Engineer: The target is a bacterial NADH:ubiquinone oxidoreductase 30kDa subunit domain-containing protein.

Target sequence: MNRDELAKYLLDKFPDTLELLETGKAEPFFLLKKPDGLVEFCRAIRDDVELRMDYLCQMCGVDTGENFEVVYSVASVKKRYRFDFKFPLPYNKAEIDSVQTVWAGANWFERETWELYGINVRNHGNLTRFLLPDNWDQGFPMRKDWDAPDFKRLPEV

Starting minibinder: GKKTPEEVLKEAKKTFEELLEEMMVSEEEKKEAEEAFEKTEEIFKKYVKGEIRTAKEMRDEIFKIMDKIEVRNYMILFRIAVIFLLYH

Modelled complex:
């Protein structure tokens, strides 16, 4: 399938779940309208014989200034398909389900998202810091309201 | 143990070039990404020189660039922003 046929296939398969976003310039990009079904959607696109989306290329958080978003880029290695999808998260309910049972590679991206934004990842099992310094106490540096000074003085002990 | 600014810039450029290939961007998206990367490099250089005083100010300038580009290029530049932010 070319990218227009791929987009149509996805919309026909997931008509209540996906909304095509207008990019005009890239592989298909969707809003996931039902984020509570994230794991089921990810598994469905992985296991669909016409899709076989077996590779998570990237995942990252976004702080829009009004809410968080989480963005996923997925691919089929054999079929050479790629598409992206996102969904919003309210700041006061900033949590997602882990998709590592669908793609093992999600584990590190999910840890990064938690570490940099403080978005909770349910069922992850190992939300521990690995990018920031071990004694980091300056909050979540990718949030737009991050208010850390240039240098935070360590406690005198 | 800390990387020099030159090492960080070299790592960022290598990562950017690898991501351009992996993300299968169009020629228009590639031009957008290259322009955004050059602006992001200049922001980091200003931070190193002290013209941008704080890591938060550097990040905020990078976010202004990222907010204006397509999602696939946003995800590429997100990785670059993380490399520069971790320069500390």
């Amino acid at each position: 399938m070319n990218r227009d046929e791929l987009a149509k296939y996805l919309l026909d398969k997931f008509p209540d779940t996906l909304e095509l976003l207008e990019t005009g310039k890239a592989e298909p990009f969707f809003l996931l309208k039902k984020p509570d079904g994230l794991v089921e959607f990810c598994r469905a696109i992985r296991d669909d014989v016409e899709l076989r989306m077996d590779y998570l290329c990237q995942m990252c958080g976004v702080d829009t200034g009004e809410n968080f978003e989480v963005v996923y880029s997925v691919a089929s290695v054999k079929k050479r398909y790629r598409f992206d999808f996102k969904f919003p998260l309210p700041y006061n309910k900033a949590e997602i389900d882990s998709v590592q049972t669908v793609w093992a590679g999600a584990n590190w991206f999910e840890r990064e998202t938690w570490e940099l934004y403080g978005i909770n990842v349910r069922n992850h099992g190992n939300l521990t810091r690995f990018l920031l310094p071990d004694n980091w106490d300056q909050g979540f540096p990718m949030r737009k309201d991050w208010d850390a000074p240039d240098f935070k003085r360590l406690p005198e002990v | 143990g800390k990387k020099t600014p030159e090492e960080v810039l070299k790592e960022a450029k290598k990562t950017f070039e690898e991501l351009l290939e992996e993300m299968m961007v169009s020629e228009e998206e590639k031009k957008e990404a290259e322009e955004a990367f050059e602006k992001t490099e200049e922001i980091f250089k200003k931070y190193v020189k002290g013209e941008i005083r704080t890591a938060k100010e550097m990040r905020d300038e990078i976010f202004k660039i990222m907010d204006k580009i397509e999602v696939r290029n946003y995800m590429i530049l997100f990785r670059i922003a993380v490399i520069f932010l971790l320069y500390h």

Analyst: All structures and binding outcomes here are computed predictions, not assay measurements.

Engineer: What comes of swapping the binder's E to D at position 22 and R to Y at position 79?

Analyst: Predicted affinity falls, so the start remains the running best. On helix 4, Y79 trades a salt bridge to target E112 for contact with target P141 and M142. The lost charge may matter, but the pose also shifts, and position 22's backbone hydrogen bond moves from target R82 to Y55.

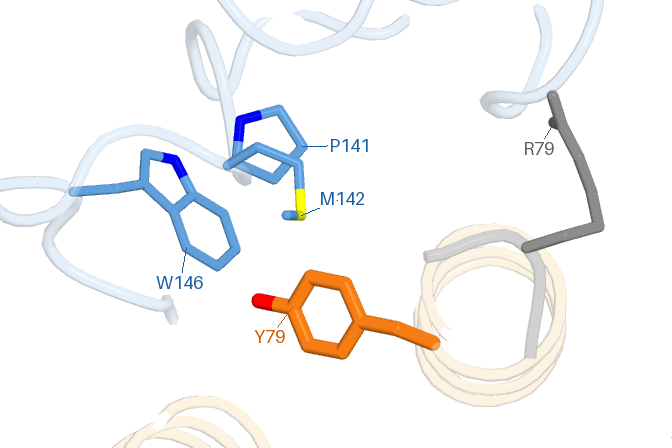
R to Y at position 79, old binder overlaid on the new pose: old side chain gray, new orange, and target P141, M142 and W146 blue. Here and below, any dashes link polar atoms that lie close in one sampled model; some don't hold up in repeat predictions, and the text doesn't count them.

Engineer: And E to A at position 70 with V to L at position 82?

Analyst: The pair is predicted to be neutral and is not kept. Loop residue A70 meets target K25, while the longer L82 reaches target M142 as well as L116. That hydrophobic patch seems to accept either side chain.

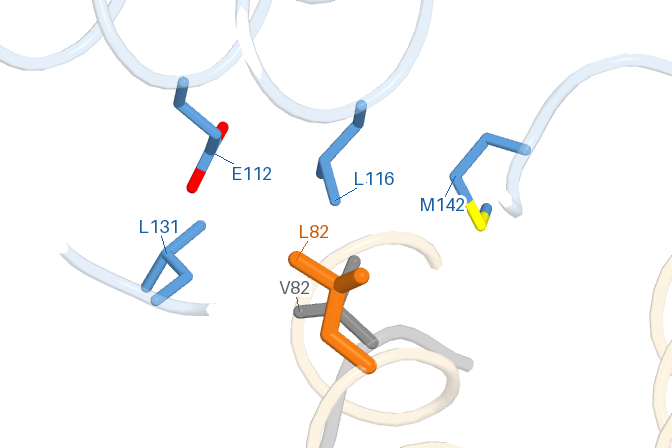
V to L at position 82, with target L116 and M142.

Engineer: What about K to Y at position 56 and Y to I at position 74?

Analyst: This design is predicted to be damaging and is dropped. On helix 3, Y56 gains hydrogen bonds to the target backbone at W146, D147 and A148. But I74 loses the ring's contacts with target strand residues C60 and V62, which may outweigh that gain.

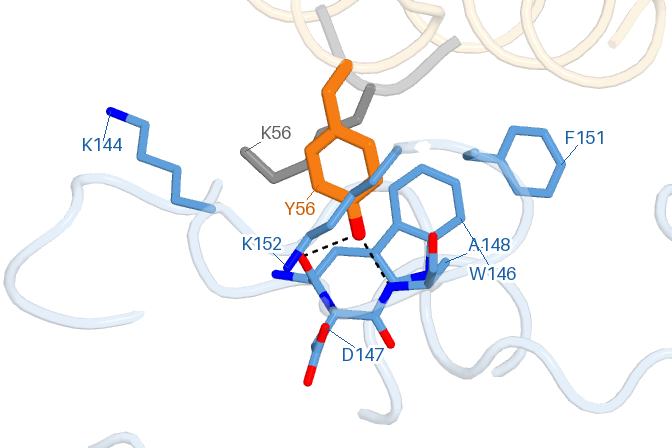
K to Y at position 56, with target W146, D147 and A148.

Engineer: How do E to R at position 70 and V to E at position 71 fare?

Analyst: They are predicted to be tolerated, leaving the running best unchanged. R70 finds no steady partner. E71 still rests against target F29 and forms a salt bridge with target K86, perhaps offset by repulsion from target E69.

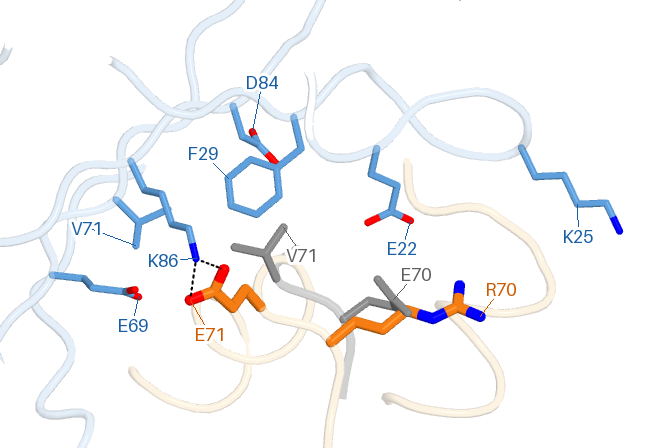
V to E at position 71 and E to R at position 70, with target F29, E69 and K86.

Engineer: Take E to G at position 22, F to V at position 63 and V to L at position 71.

Analyst: Predicted affinity falls, and none is kept. G22 loses the backbone hydrogen bond to target R82, and the small V63 gives up the ring's packing against target M142 and K144. L71 adds contact with the target's V71, apparently too little to compensate.

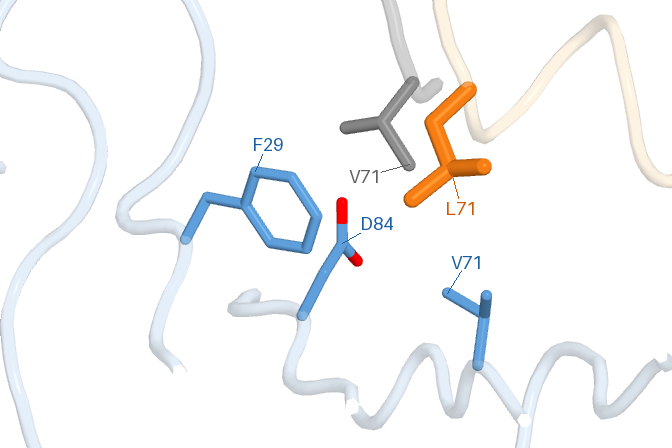
V to L at binder position 71, with target F29, V71 and D84.

Engineer: What of K to A at position 2 with R to K at position 79?

Analyst: Predicted affinity rises, making this the running best. K79 keeps the salt bridge to target E112 and also lies against it, while binder F78 and V82 gain contact with target L116 and M142, respectively. Position 2 has no steady partner either way, so a snugger helix 4 is the likelier explanation.

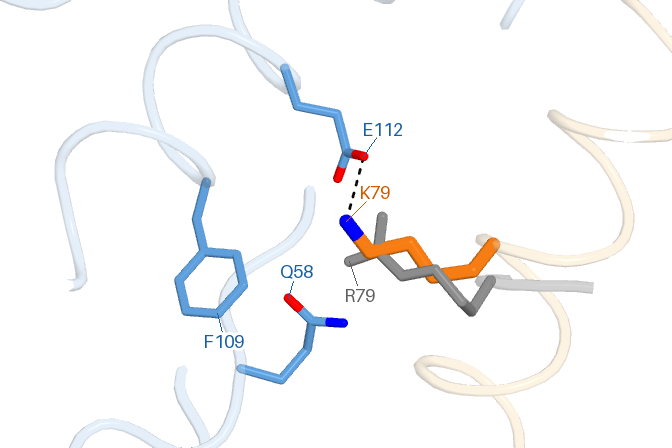
R to K at position 79, with target Q58, F109 and E112.

Engineer: From there, K to W at position 56, M to V at position 75 and L to F at position 85?

Analyst: The set is predicted to be deleterious and is discarded. The new rings add contacts with target D147 and M142, but V75, on helix 4, loses target M59, Y72 and S73. Short, branched valine probably cannot spread across those strands as methionine does.

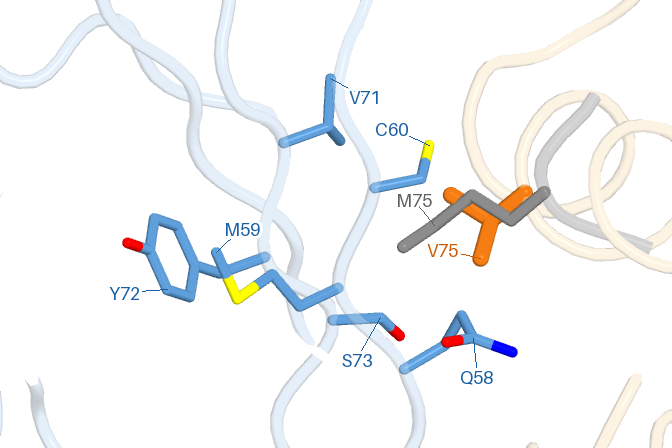
M to V at position 75, with target M59, Y72 and S73.

Engineer: And S to E at position 26, R to M at position 59 and M to S at position 75?

Analyst: Predicted affinity falls, so the running best stands. On helix 3, methionine cannot replace arginine's hydrogen bonds to the target backbone at P141, R143 and K144. S75 gives up most strand contact, and E26 only grazes target R80. The pose shifts too, making blame hard to assign.

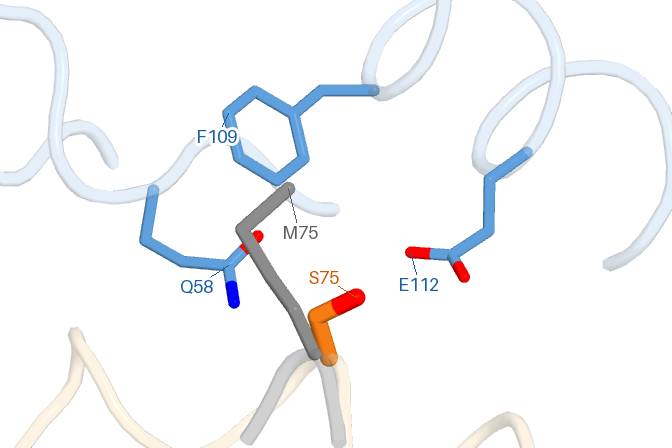
M to S at position 75, old binder overlaid on the new pose, with target Q58, F109 and E112.

Engineer: What happens with E to W at position 29, K to H at position 56 and D to W at position 67?

Analyst: Predicted affinity falls sharply, and the design is dropped. The swaps remove binder E29's salt bridge to target R82 and alter the residue beside target W146. The new complex is too uncertain for its contacts to explain the result.

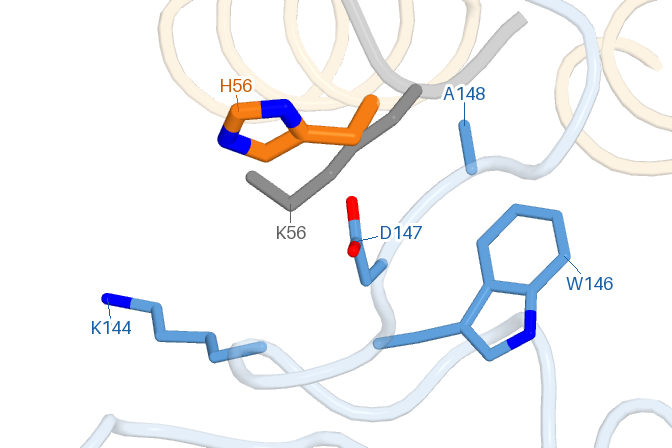
K to H at position 56, with target K144 and W146.

Engineer: How about I to V at position 69, E to G at position 70 and F to N at position 78?

Analyst: Together they are predicted to be beneficial, and all enter the running best. N78 exchanges broad packing, including target C60, L116 and M142, for a hydrogen bond to target Y117. A small polar group may suit that spot. The two loop residues hardly meet the target, but glycine could ease the turn into helix 4, so no swap earns sole credit.

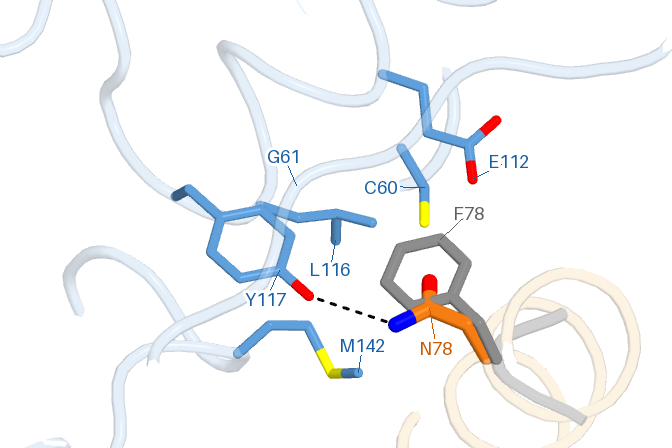
F to N at position 78, with target C60, L116, Y117 and M142.

Engineer: Then D to E at position 67 and G to R at position 70?

Analyst: Predicted affinity holds level, and neither is adopted. The longer E67 reaches from helix 3 to form a salt bridge with target K144, while R70 only brushes target K25 and A26. The bridge may scarcely repay the cost of shedding water.

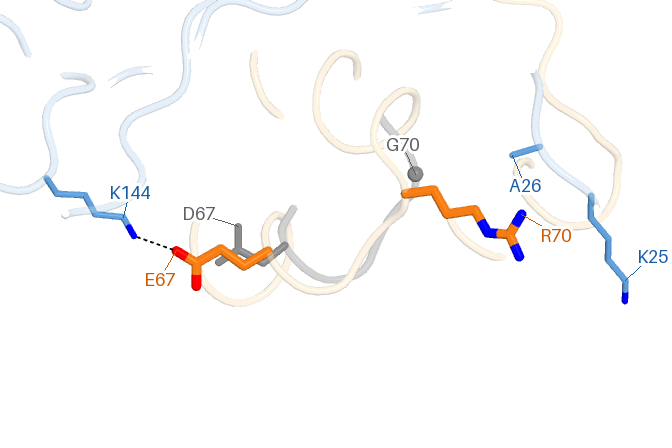
G to R at position 70 and D to E at position 67, with target K25, A26 and K144.

Engineer: Suppose those two swaps come with K to E at position 10.

Analyst: That is also predicted to be neutral, so the running best stays. The bridge to target K144 recurs, and position 10, on helix 1, makes no lasting target contact with either charge.

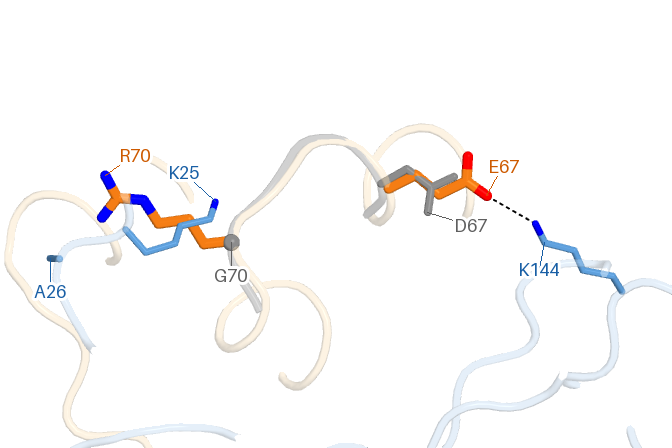
G to R at position 70 and D to E at position 67, alongside target K25, A26 and K144.

Engineer: What about E to H at position 22 and E to L at position 29?

Analyst: The design is predicted to be tolerated but is not carried forward. H22, on helix 1, hydrogen-bonds to target Y55 and the backbone of C57. L29 touches target A26 but forfeits the salt bridge to R82, so gain and loss may cancel.

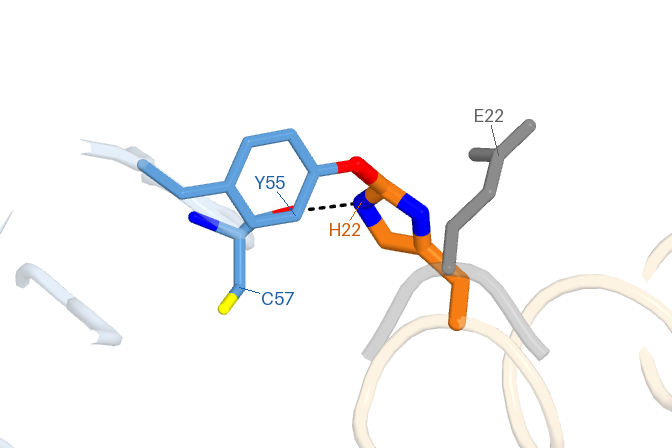
E to H at position 22, with target Y55 and C57.

Engineer: And L to F at position 19 with E to D at position 32?

Analyst: These are predicted to be damaging and are set aside. Position 19 skims target Q58 either way. On helix 2, D32 loses the salt bridge to target K25, plausibly because aspartate is one carbon shorter.

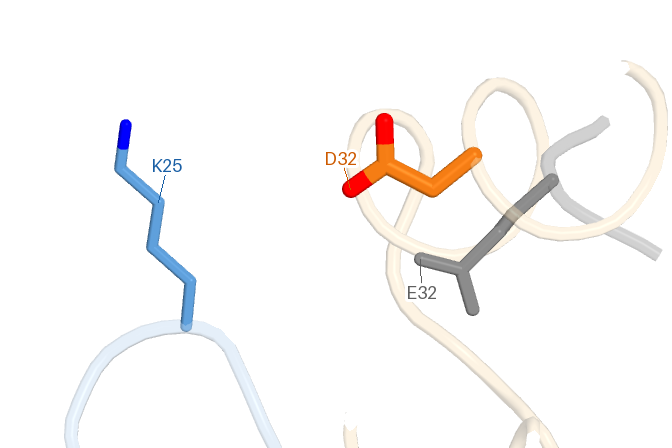
E to D at position 32, with target K25.

Engineer: Consider V to L at position 25, D to E at position 67 and G to R at position 70.

Analyst: This combination is predicted to be advantageous and becomes the running best. E67 pairs with target K144, and R70 now pairs with target E27 despite the like charge of nearby K25. Binder S26 also hydrogen-bonds to E27. The other two swaps are neutral without L25, so it appears to tip the balance, perhaps by repositioning its loop, since it only grazes target R82.

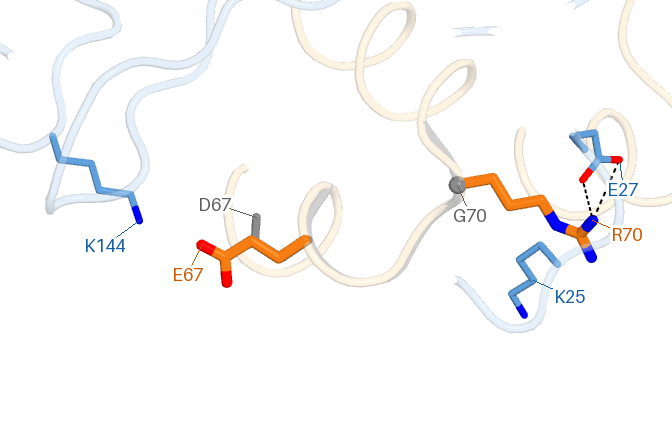
G to R at position 70 and D to E at position 67, with target K25, E27 and K144.

Engineer: What follows from K to Y at position 56, R to L at position 59 and H to V at position 88?

Analyst: Predicted affinity falls steeply, and none is retained. Y56 and L59 both touch target W146, while V88 loses only faint contacts. Leucine's side chain cannot donate arginine's hydrogen bonds to the target backbone at P141, R143 and K144, probably the main cost.

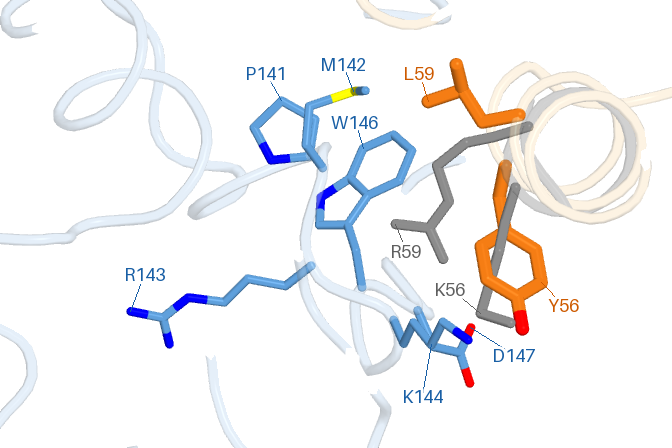
R to L at position 59 and K to Y at position 56, with target P141, R143, K144 and W146.

Engineer: And E to Y at position 29, K to L at position 56 and F to E at position 63?

Analyst: They are predicted to be deleterious and are left out. Y29 hydrogen-bonds to target E27's backbone but loses the salt bridge to R82. E63 trades hydrophobic contact with target M142 for a bridge to K144. Either exchange could be costly, whereas L56 still meets target W146.

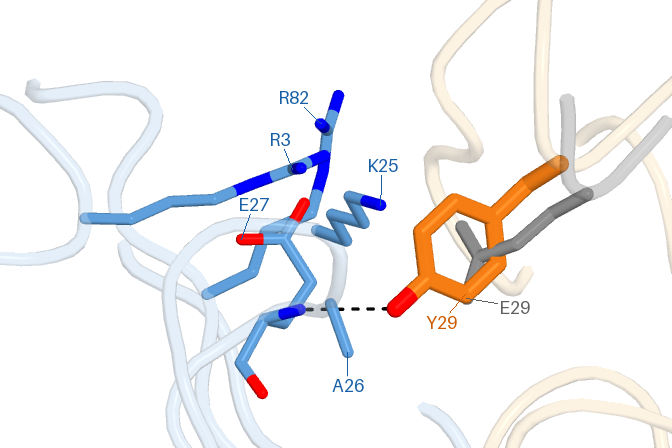
E to Y at position 29, with target A26, E27 and R82.

Engineer: Which design is best overall?

Analyst: The one carrying A2, L25, E67, V69, R70, N78 and K79. Its predicted affinity is far above the start's, and its interface is confidently modelled.

Final sequence: GAKTPEEVLKEAKKTFEELLEEMMLSEEEKKEAEEAFEKTEEIFKKYVKGEIRTAKEMRDEIFKIMEKVRVRNYMILNKIAVIFLLYH

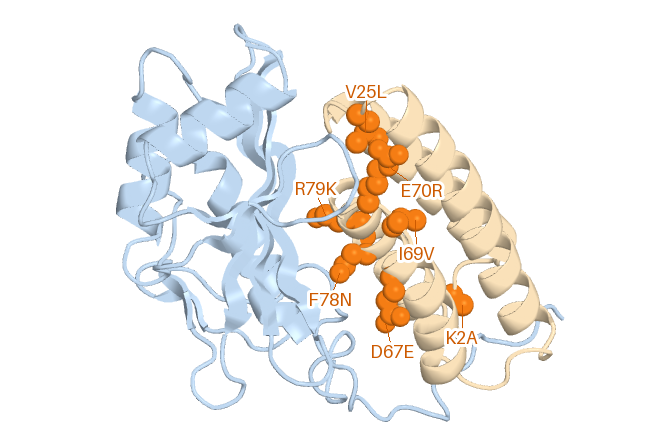
The final complex, target pale blue and binder pale orange, with side chains that differ from the start as orange spheres.

Engineer: What does this target want from a binder?

Analyst: Judging from mostly grouped swaps, the predictions favor an interface carried by helices 3 and 4. Helix 3 wants arginine at 59 to hydrogen-bond to the target's loop backbone, and a ring at 63 against target M142. Helix 4 wants aromatic Y74 and long, flexible M75 on the target's strands, polar N78 by Y117, lysine at 79 for E112, and an aliphatic residue at 82 by L116.

Around these, they favor binder glutamates at 29, 32 and 67 facing target R82, K25 and K144, and binder R70, accompanied by L25, facing target E27. They disfavor shrinking 32, 63, 74 or 75 and removing the positive charge at 59 or 79, even when new contacts appear elsewhere.